# Mutating a minibinder against a MarR family regulator

The target is a DNA-binding MarR family transcriptional regulator.

Target sequence: MTDARNSSSTTRWSRDELPDSGMPAVSPISQQLRDVDALSRAFERRLGTVLTVNQTDLTAMEHLIQDGPLTPSELATRLKVSTAASTLVVDRLVALGHAERHPHERDRRKIVVVPARASVDRTVQELLPVILGIAAIVDEMPEADREVVSTFLDRVASVYRAAVAAP

Starting binder sequence: SSSSSSSSSSSSFEYFLNNYFPGNKFLRIFLAYYERNDPNNEGLIKILREMLEYLRRLKRRSSNENSIASLERMIRVVEAELERLQ

Predicted structure:
Amino acid sequence: MTDARNSSSTTRWSRDELPDSGMPAVSPISQQLRDVDALSRAFERRLGTVLTVNQTDLTAMEHLIQDGPLTPSELATRLKVSTAASTLVVDRLVALGHAERHPHERDRRKIVVVPARASVDRTVQELLPVILGIAAIVDEMPEADREVVSTFLDRVASVYRAAVAAP
Amino acid sequence: SSSSSSSSSSSSFEYFLNNYFPGNKFLRIFLAYYERNDPNNEGLIKILREMLEYLRRLKRRSSNENSIASLERMIRVVEAELERLQ
């Protein structure tokens, strides 16, 4: 049982400490950041379940909400897929009641896709407990504590920005 | 020199979206959507009323004085935005 990585919490390192290698002990803060990231992704999957859509569909809805109205070709460019694949996404969103086709304002031969208002409202409603819960936590913190946390998170974000930009 | 007298307090939904949930792109996107697509503010008003109900429930459940004070301040911000939009 040499690789009991996640099989037992009682006999494992409680903080994922490395063997005696001269390296510093792993901080619980690093694990907490990973936990928050994993929970944020799980929440995004919950949004997909609530709306009955996959990840590509959610990304399409983001573009439609942010930049709409969009033609299917414009949506394809933003999704970085073929126009045919974009049309399948639009078909699925329309069938699910998450998007609508409308005539283009300046060229009635063209169609544009917009998000369904009820779907936008539902998505906001699902986000409210998280938004408000976190806002309340931050707002009740003393200013000095907020500054420490803010500085820490900014430095962590800088590490990630550098990693994302690496060749 | 800062000019903080602008309408930032009248945009409480935008404030919360931009400052308290930076890892979720949907939060920033929704402000822009309602600005473009909600000329009577009907959906925004409905959502602000839901926010207010949720904040009031959180306040009723809290026994911590700092939490209660924080929630009261957030409630006042949402109420002010509702008054501005109506």

All structures here are computed, and so is every verdict on whether a mutation strengthens, weakens or maintains binding; nothing was measured.

## Round 1: Tyr33Leu/Tyr34Met

Can aliphatic side chains replace two tyrosines in the binder's second helix? Both rest against target Arg117 and Val120, and Tyr34 also touches Val124 and hydrogen-bonds to Asp121.

Predicted affinity falls sharply, so the starting design remains the template, the best design so far. The mutant cannot be placed reliably on the target. One or both rings probably matter, as may the hydrogen bond.

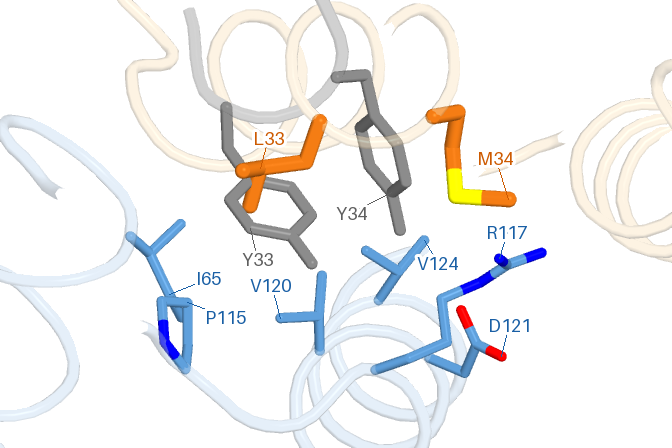
Tyr33Leu/Tyr34Met beside target Arg117, Val120, Asp121 and Val124, with old side chains gray, new ones orange and target residues blue. Throughout, dashed lines are the polar contacts of just the one model drawn; the text follows the consensus of the predictions, so the two can differ.

## Round 2: Ser67Asp

What happens when Ser67, in the binder's fourth helix, becomes aspartate? The serine hydrogen-bonds to target Glu140.

The mutation is predicted to impair binding and is dropped. Asp67 makes no lasting contact, likely because the acidic target surface repels another carboxylate.

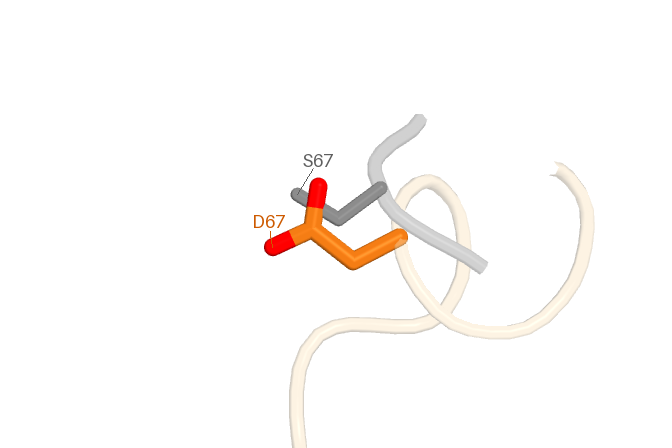
Ser67Asp, with the old binder superimposed on the new pose and no target residue near enough to draw.

## Round 3: Arg36Leu

How much depends on the hydrogen bond from binder Arg36 to the backbone of target Ile65?

With leucine here, predicted affinity holds about level, and the template stays. Leu36 loses touch with the target, while binder Lys25 and Glu50 pick up target Gln66 and Gln125, respectively. The bond seems dispensable, or these contacts offset its loss.

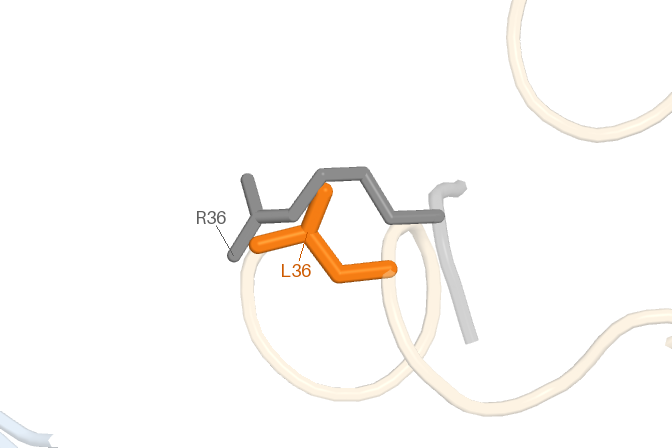
Arg36Leu, with the old binder overlaid on the new pose and no target residue within drawing range.

## Round 4: Phe16His/Leu17Phe/Tyr33Met

What if Tyr33, which lies against target Arg117 and Val120, changes along with two residues of the binder's first helix that make no regular target contact?

This combination is predicted to impair binding severely and is discarded. No dependable model of the complex emerges. Losing Tyr33 is a feature shared with round 1, but the other mutations could also disturb the binder's fold.

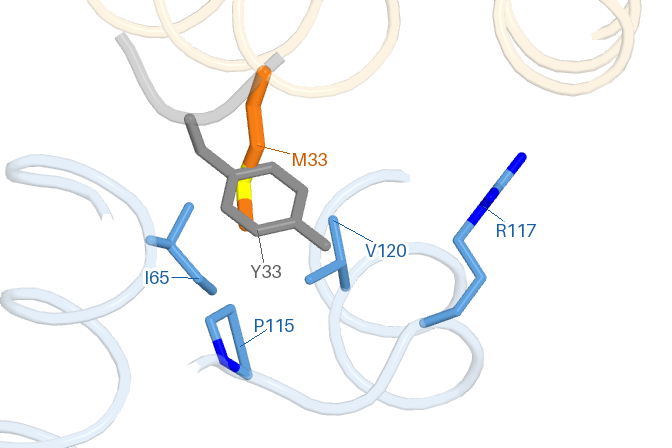
Tyr33Met near target Ile65, Pro115, Arg117 and Val120.

## Round 5: Phe30Pro/Glu50Leu/Ser67Ala

How does the binder respond to mutations in three helices at once? Phe30 nestles among target Ile65, Val120, Thr123, Val124 and Leu127, Glu50 grazes Gln125 and Leu128, and Ser67 hydrogen-bonds to Glu140.

Predicted binding is essentially unchanged, and the template is retained. Pro30 keeps only target Ile65 and Val124, Leu50 leans on Gln125, and Ala67 touches Glu140. Binder Ile29 loses its contacts. Gains may balance losses, but the contacts do not explain why a helix-breaking proline is tolerated.

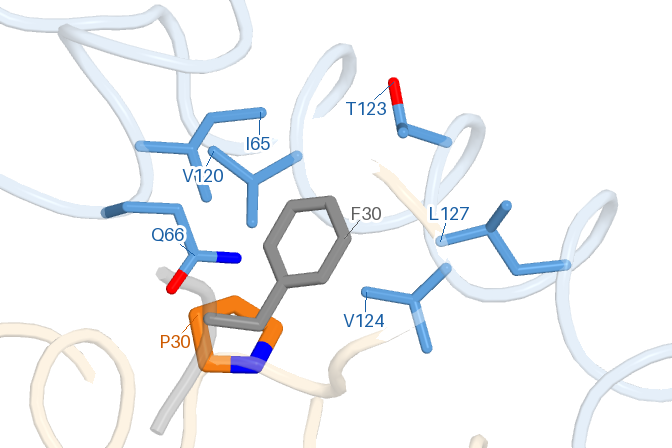
Phe30Pro among target Ile65, Val120, Thr123, Val124 and Leu127.

## Round 6: Asp38Ser

What does serine do in place of Asp38, a binder loop residue that forms a salt bridge with target Arg117?

Predicted affinity rises, and this mutant becomes the template. Ser38 only brushes Arg117, and binder Tyr33 loses its contact with that arginine. The contacts offer no explanation for the gain; perhaps serine suits the loop better.

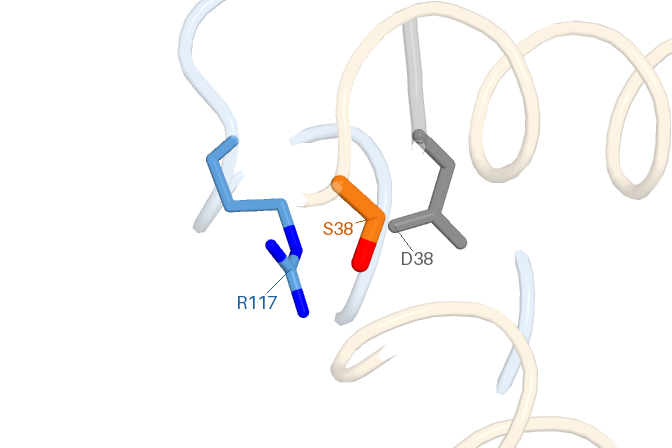
Asp38Ser next to target Arg117.

## Round 7: Phe30Leu/Ile47Gln

Can leucine and glutamine stand in for two hydrophobic binder residues? Phe30 covers the target patch from Ile65 to Leu127, and Ile47, in the third helix, meets target Val124.

A steep fall in predicted affinity rules out the pair. Leu30 reaches only target Ile65 and Val124, while Gln47 still touches Val124. Since Pro30 had equally reduced contacts without a net penalty, a polar amide against hydrophobic surface is a plausible cause, though neither mutation is tested alone.

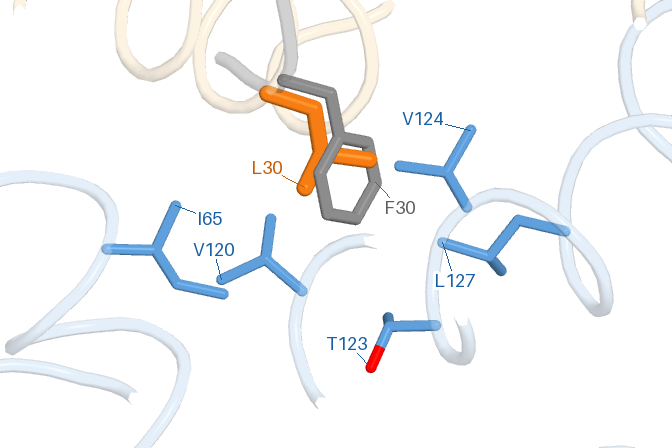
Phe30Leu facing target Ile65, Val120, Thr123, Val124 and Leu127.

## Round 8: Phe21Glu/Tyr54His

What follows when two binder aromatics become more polar? Phe21, in a loop, contacts target Ile131, Leu132 and Ala135, while Tyr54, in the third helix, sits on Pro129 and Leu132.

Together the mutations are predicted to improve binding, and both enter the template. Glu21 has no consistent target contact, His54 preserves the tyrosine's partners, and binder Leu58 now reaches target Leu132. The smaller ring may let the third helix settle differently, but the credit cannot be divided.

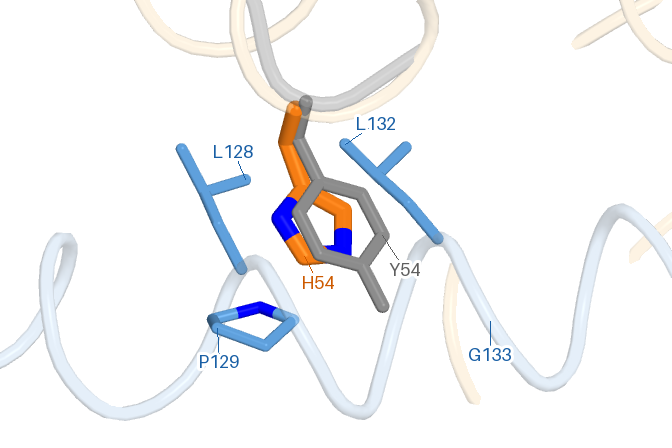
Tyr54His beside target Leu128, Pro129, Leu132 and Gly133.

## Round 9: Leu27Lys/Arg36Asn/Met51Gln

How do three polar replacements fare? Binder Leu27 skims target Leu128 and Ile131, Arg36 bonds to the Ile65 backbone, and Met51 presses on Leu128 and Leu132.

Predicted affinity falls, so none is kept. The binder shifts on the target: Lys27 and Asn36 make no persistent contact, and Gln51 holds only target Leu132. As Arg36 was replaceable earlier, the likelier cause is lost hydrophobic character at position 27 or 51.

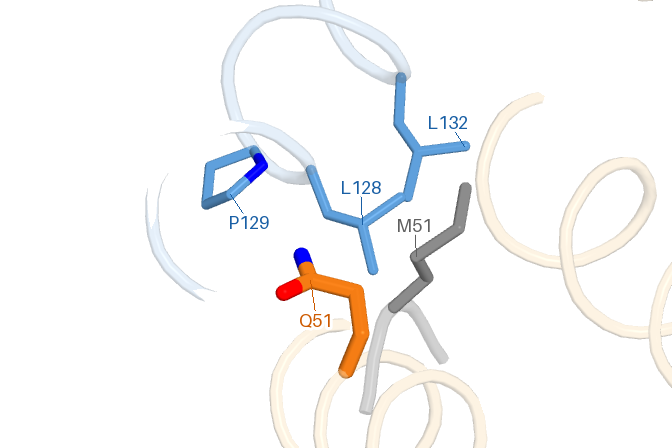
Met51Gln near target Leu128, Pro129 and Leu132, with the old binder superimposed on the new pose.

## Round 10: Met74Lys

What is the effect of a positive charge at Met74, where the binder's fourth helix touches target Ala135 and Ala136?

Lysine is predicted to improve binding and joins the template. It forms a salt bridge with target Asp139, while binder Ser67 loses its hydrogen bonds to Glu140. Matching the target's negative charge probably outweighs those bonds and the packing against the alanines.

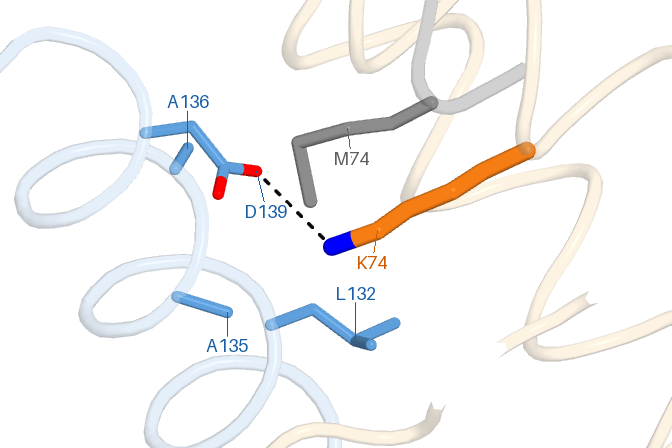
Met74Lys alongside target Leu132, Ala135, Ala136 and Asp139.

## Round 11: Tyr20Lys/Ser38Val

Do residues at the fringe matter? Binder Tyr20 only just reaches target Leu132, and Ser38 has no regular partner in this template.

The pair is predicted to impair binding and is set aside. Lys20 stays off the target. Val38 touches target Arg117, but binder Tyr34 loses both Arg117 and Val120. Valine may displace that tyrosine, although losing Tyr20 could contribute.

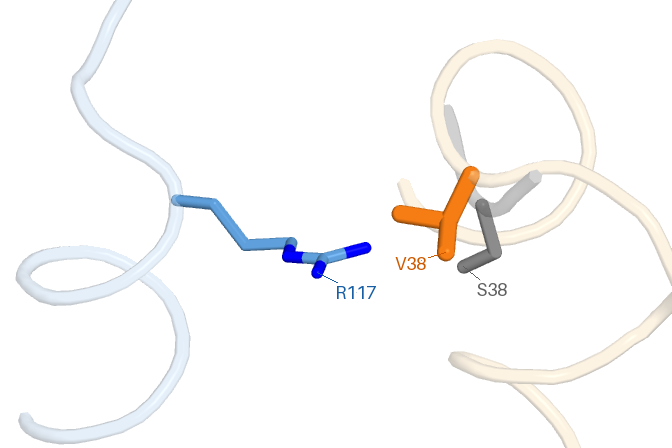
Ser38Val next to target Arg117.

## Round 12: Asn64Ser/Asn66Arg/Ser67Gly

What comes of remodelling the start of the binder's fourth helix and the loop before it? Asn64, Asn66 and Ser67 all touch target Glu140.

Predicted affinity rises, and all three mutations are carried forward. Ser64 keeps its contact, Gly67 scarcely makes one, and Arg66 stretches across target Asp139, Glu140, Met141 and Pro142. A long cation plausibly suits this acidic spot despite nearby target Arg146, but its contribution is not isolated.

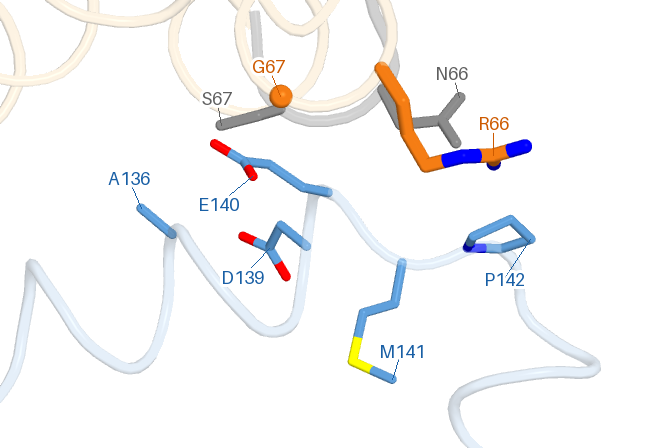
Asn66Arg/Ser67Gly near target Asp139, Glu140, Met141 and Pro142.

## Round 13: Tyr34Arg/Lys46Glu

What if both binder partners of target Asp121 change? Lys46 forms a salt bridge with it, and Tyr34 hydrogen-bonds to it while resting on Arg117, Val120 and Val124.

Predicted affinity falls a long way, leaving the template as it is. Neither new residue engages the target, and binder Phe30 loses much of its packing. Repulsion is a likely factor, since Glu46 shares the charge of target Asp121 and Arg34 that of Arg117, and the ring is gone too.

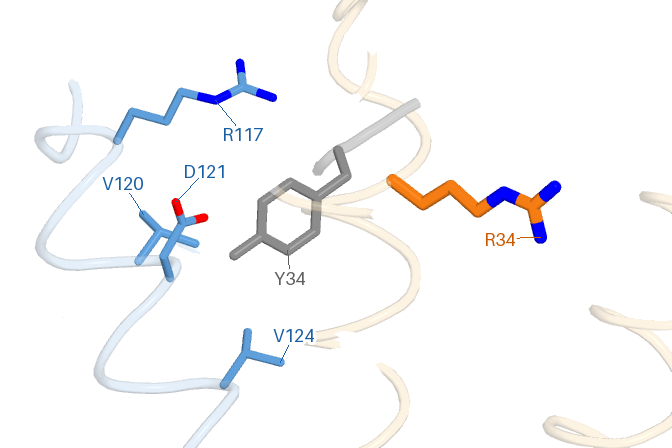
Tyr34Arg by target Arg117, Val120, Asp121 and Val124.

## Round 14: Leu58Glu

How does glutamate behave at Leu58, where the binder's third helix lies over target Leu132 and Gly133?

This single mutation is predicted to impair binding greatly and is rejected. Glu58 touches target Ala136 instead, and binder Ile47 and Arg66 lose contacts as well. A carboxylate is probably too costly to bury on this nonpolar surface.

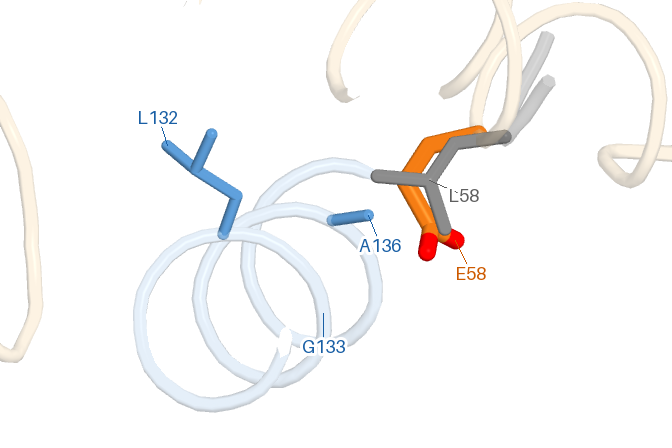
Leu58Glu near target Leu132, Gly133 and Ala136.

## Round 15: Tyr33Pro

Can the binder's second helix take proline at Tyr33, which now contacts target Ile65, Pro115 and Val120?

Predicted affinity falls heavily, and tyrosine stays. Pro33 merely grazes target Ile65, and binder Arg36 loses its hydrogen bond. Proline may distort the helix, but the leucine and methionine variants also fared badly, suggesting that the ring matters.

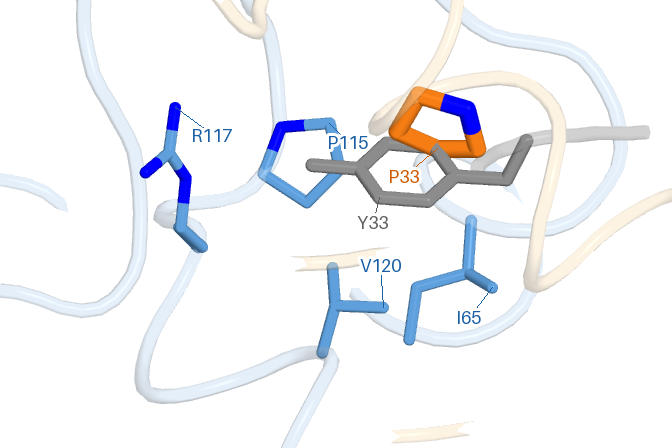
Tyr33Pro facing target Ile65, Pro115, Arg117 and Val120.

## Round 16: Phe26Leu

Does it matter whether binder residue 26 is aromatic? Phe26 makes only glancing contact with target Ile131.

Leucine leaves predicted binding much the same and is not adopted. Leu26 sits against target Ile131, while binder Ile47 loses Leu128. Either hydrophobic side chain appears to serve at this edge.

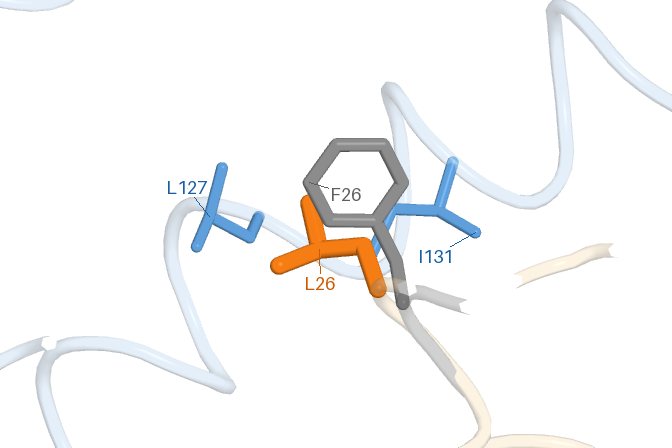
Phe26Leu beside target Leu127 and Ile131.

## Round 17: Glu42Ser

What is the salt bridge between Glu42, in the binder's third helix, and target Arg117 worth?

With serine in its place, predicted affinity hardly moves, so the template stands. Ser42 has no stable contact, and binder Leu55 regains target Leu132. The bridge may add little because water competes for both charges.

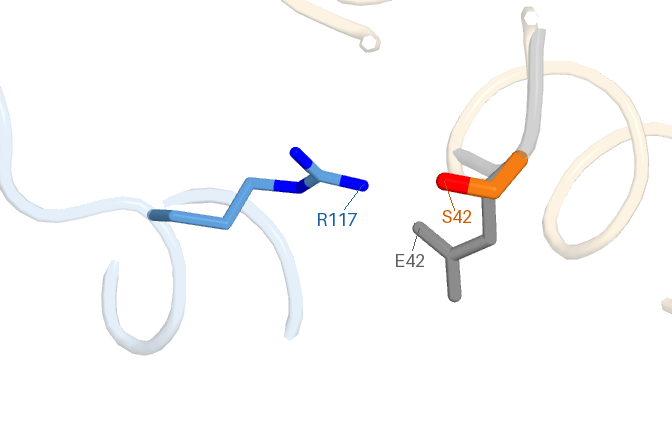
Glu42Ser near target Arg117.

## What this target wants from a binder

The best design comes from round 12 and carries Phe21Glu/Asp38Ser/Tyr54His/Asn64Ser/Asn66Arg/Ser67Gly/Met74Lys. Its interface is modelled with confidence, and its predicted affinity is far above that of the start.

Final binder sequence: SSSSSSSSSSSSFEYFLNNYEPGNKFLRIFLAYYERNSPNNEGLIKILREMLEHLRRLKRRSSSERGIASLERKIRVVEAELERLQ

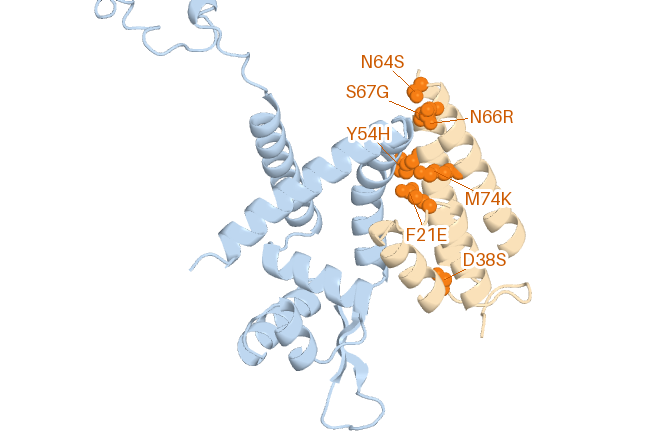
The whole final complex, with the target pale blue, the binder pale orange and side chains that differ from the start as orange spheres.

The predictions favor a hydrophobic center. Binder Tyr33 and Tyr34 supply rings around target Val120, with Tyr34 and Lys46 also engaging Asp121. Binder Ile47, Met51 and Leu58, joined by the ring of His54, cover the target stretch from Val124 to Gly133. Phe30 packs broadly, though one combination tolerates its loss.

At target Asp139 and Glu140, the predictions favor positive charge: lysine at binder position 74 and probably arginine at 66, with a small neutral residue at 67. Serine is preferred at 38, whereas Phe26, Arg36 and Glu42 appear replaceable.

The computed outcomes argue against removing either central tyrosine, placing acids at binder positions 58 or 67, and, less certainly, putting an acid at 46 or polar amides at 47 or 51.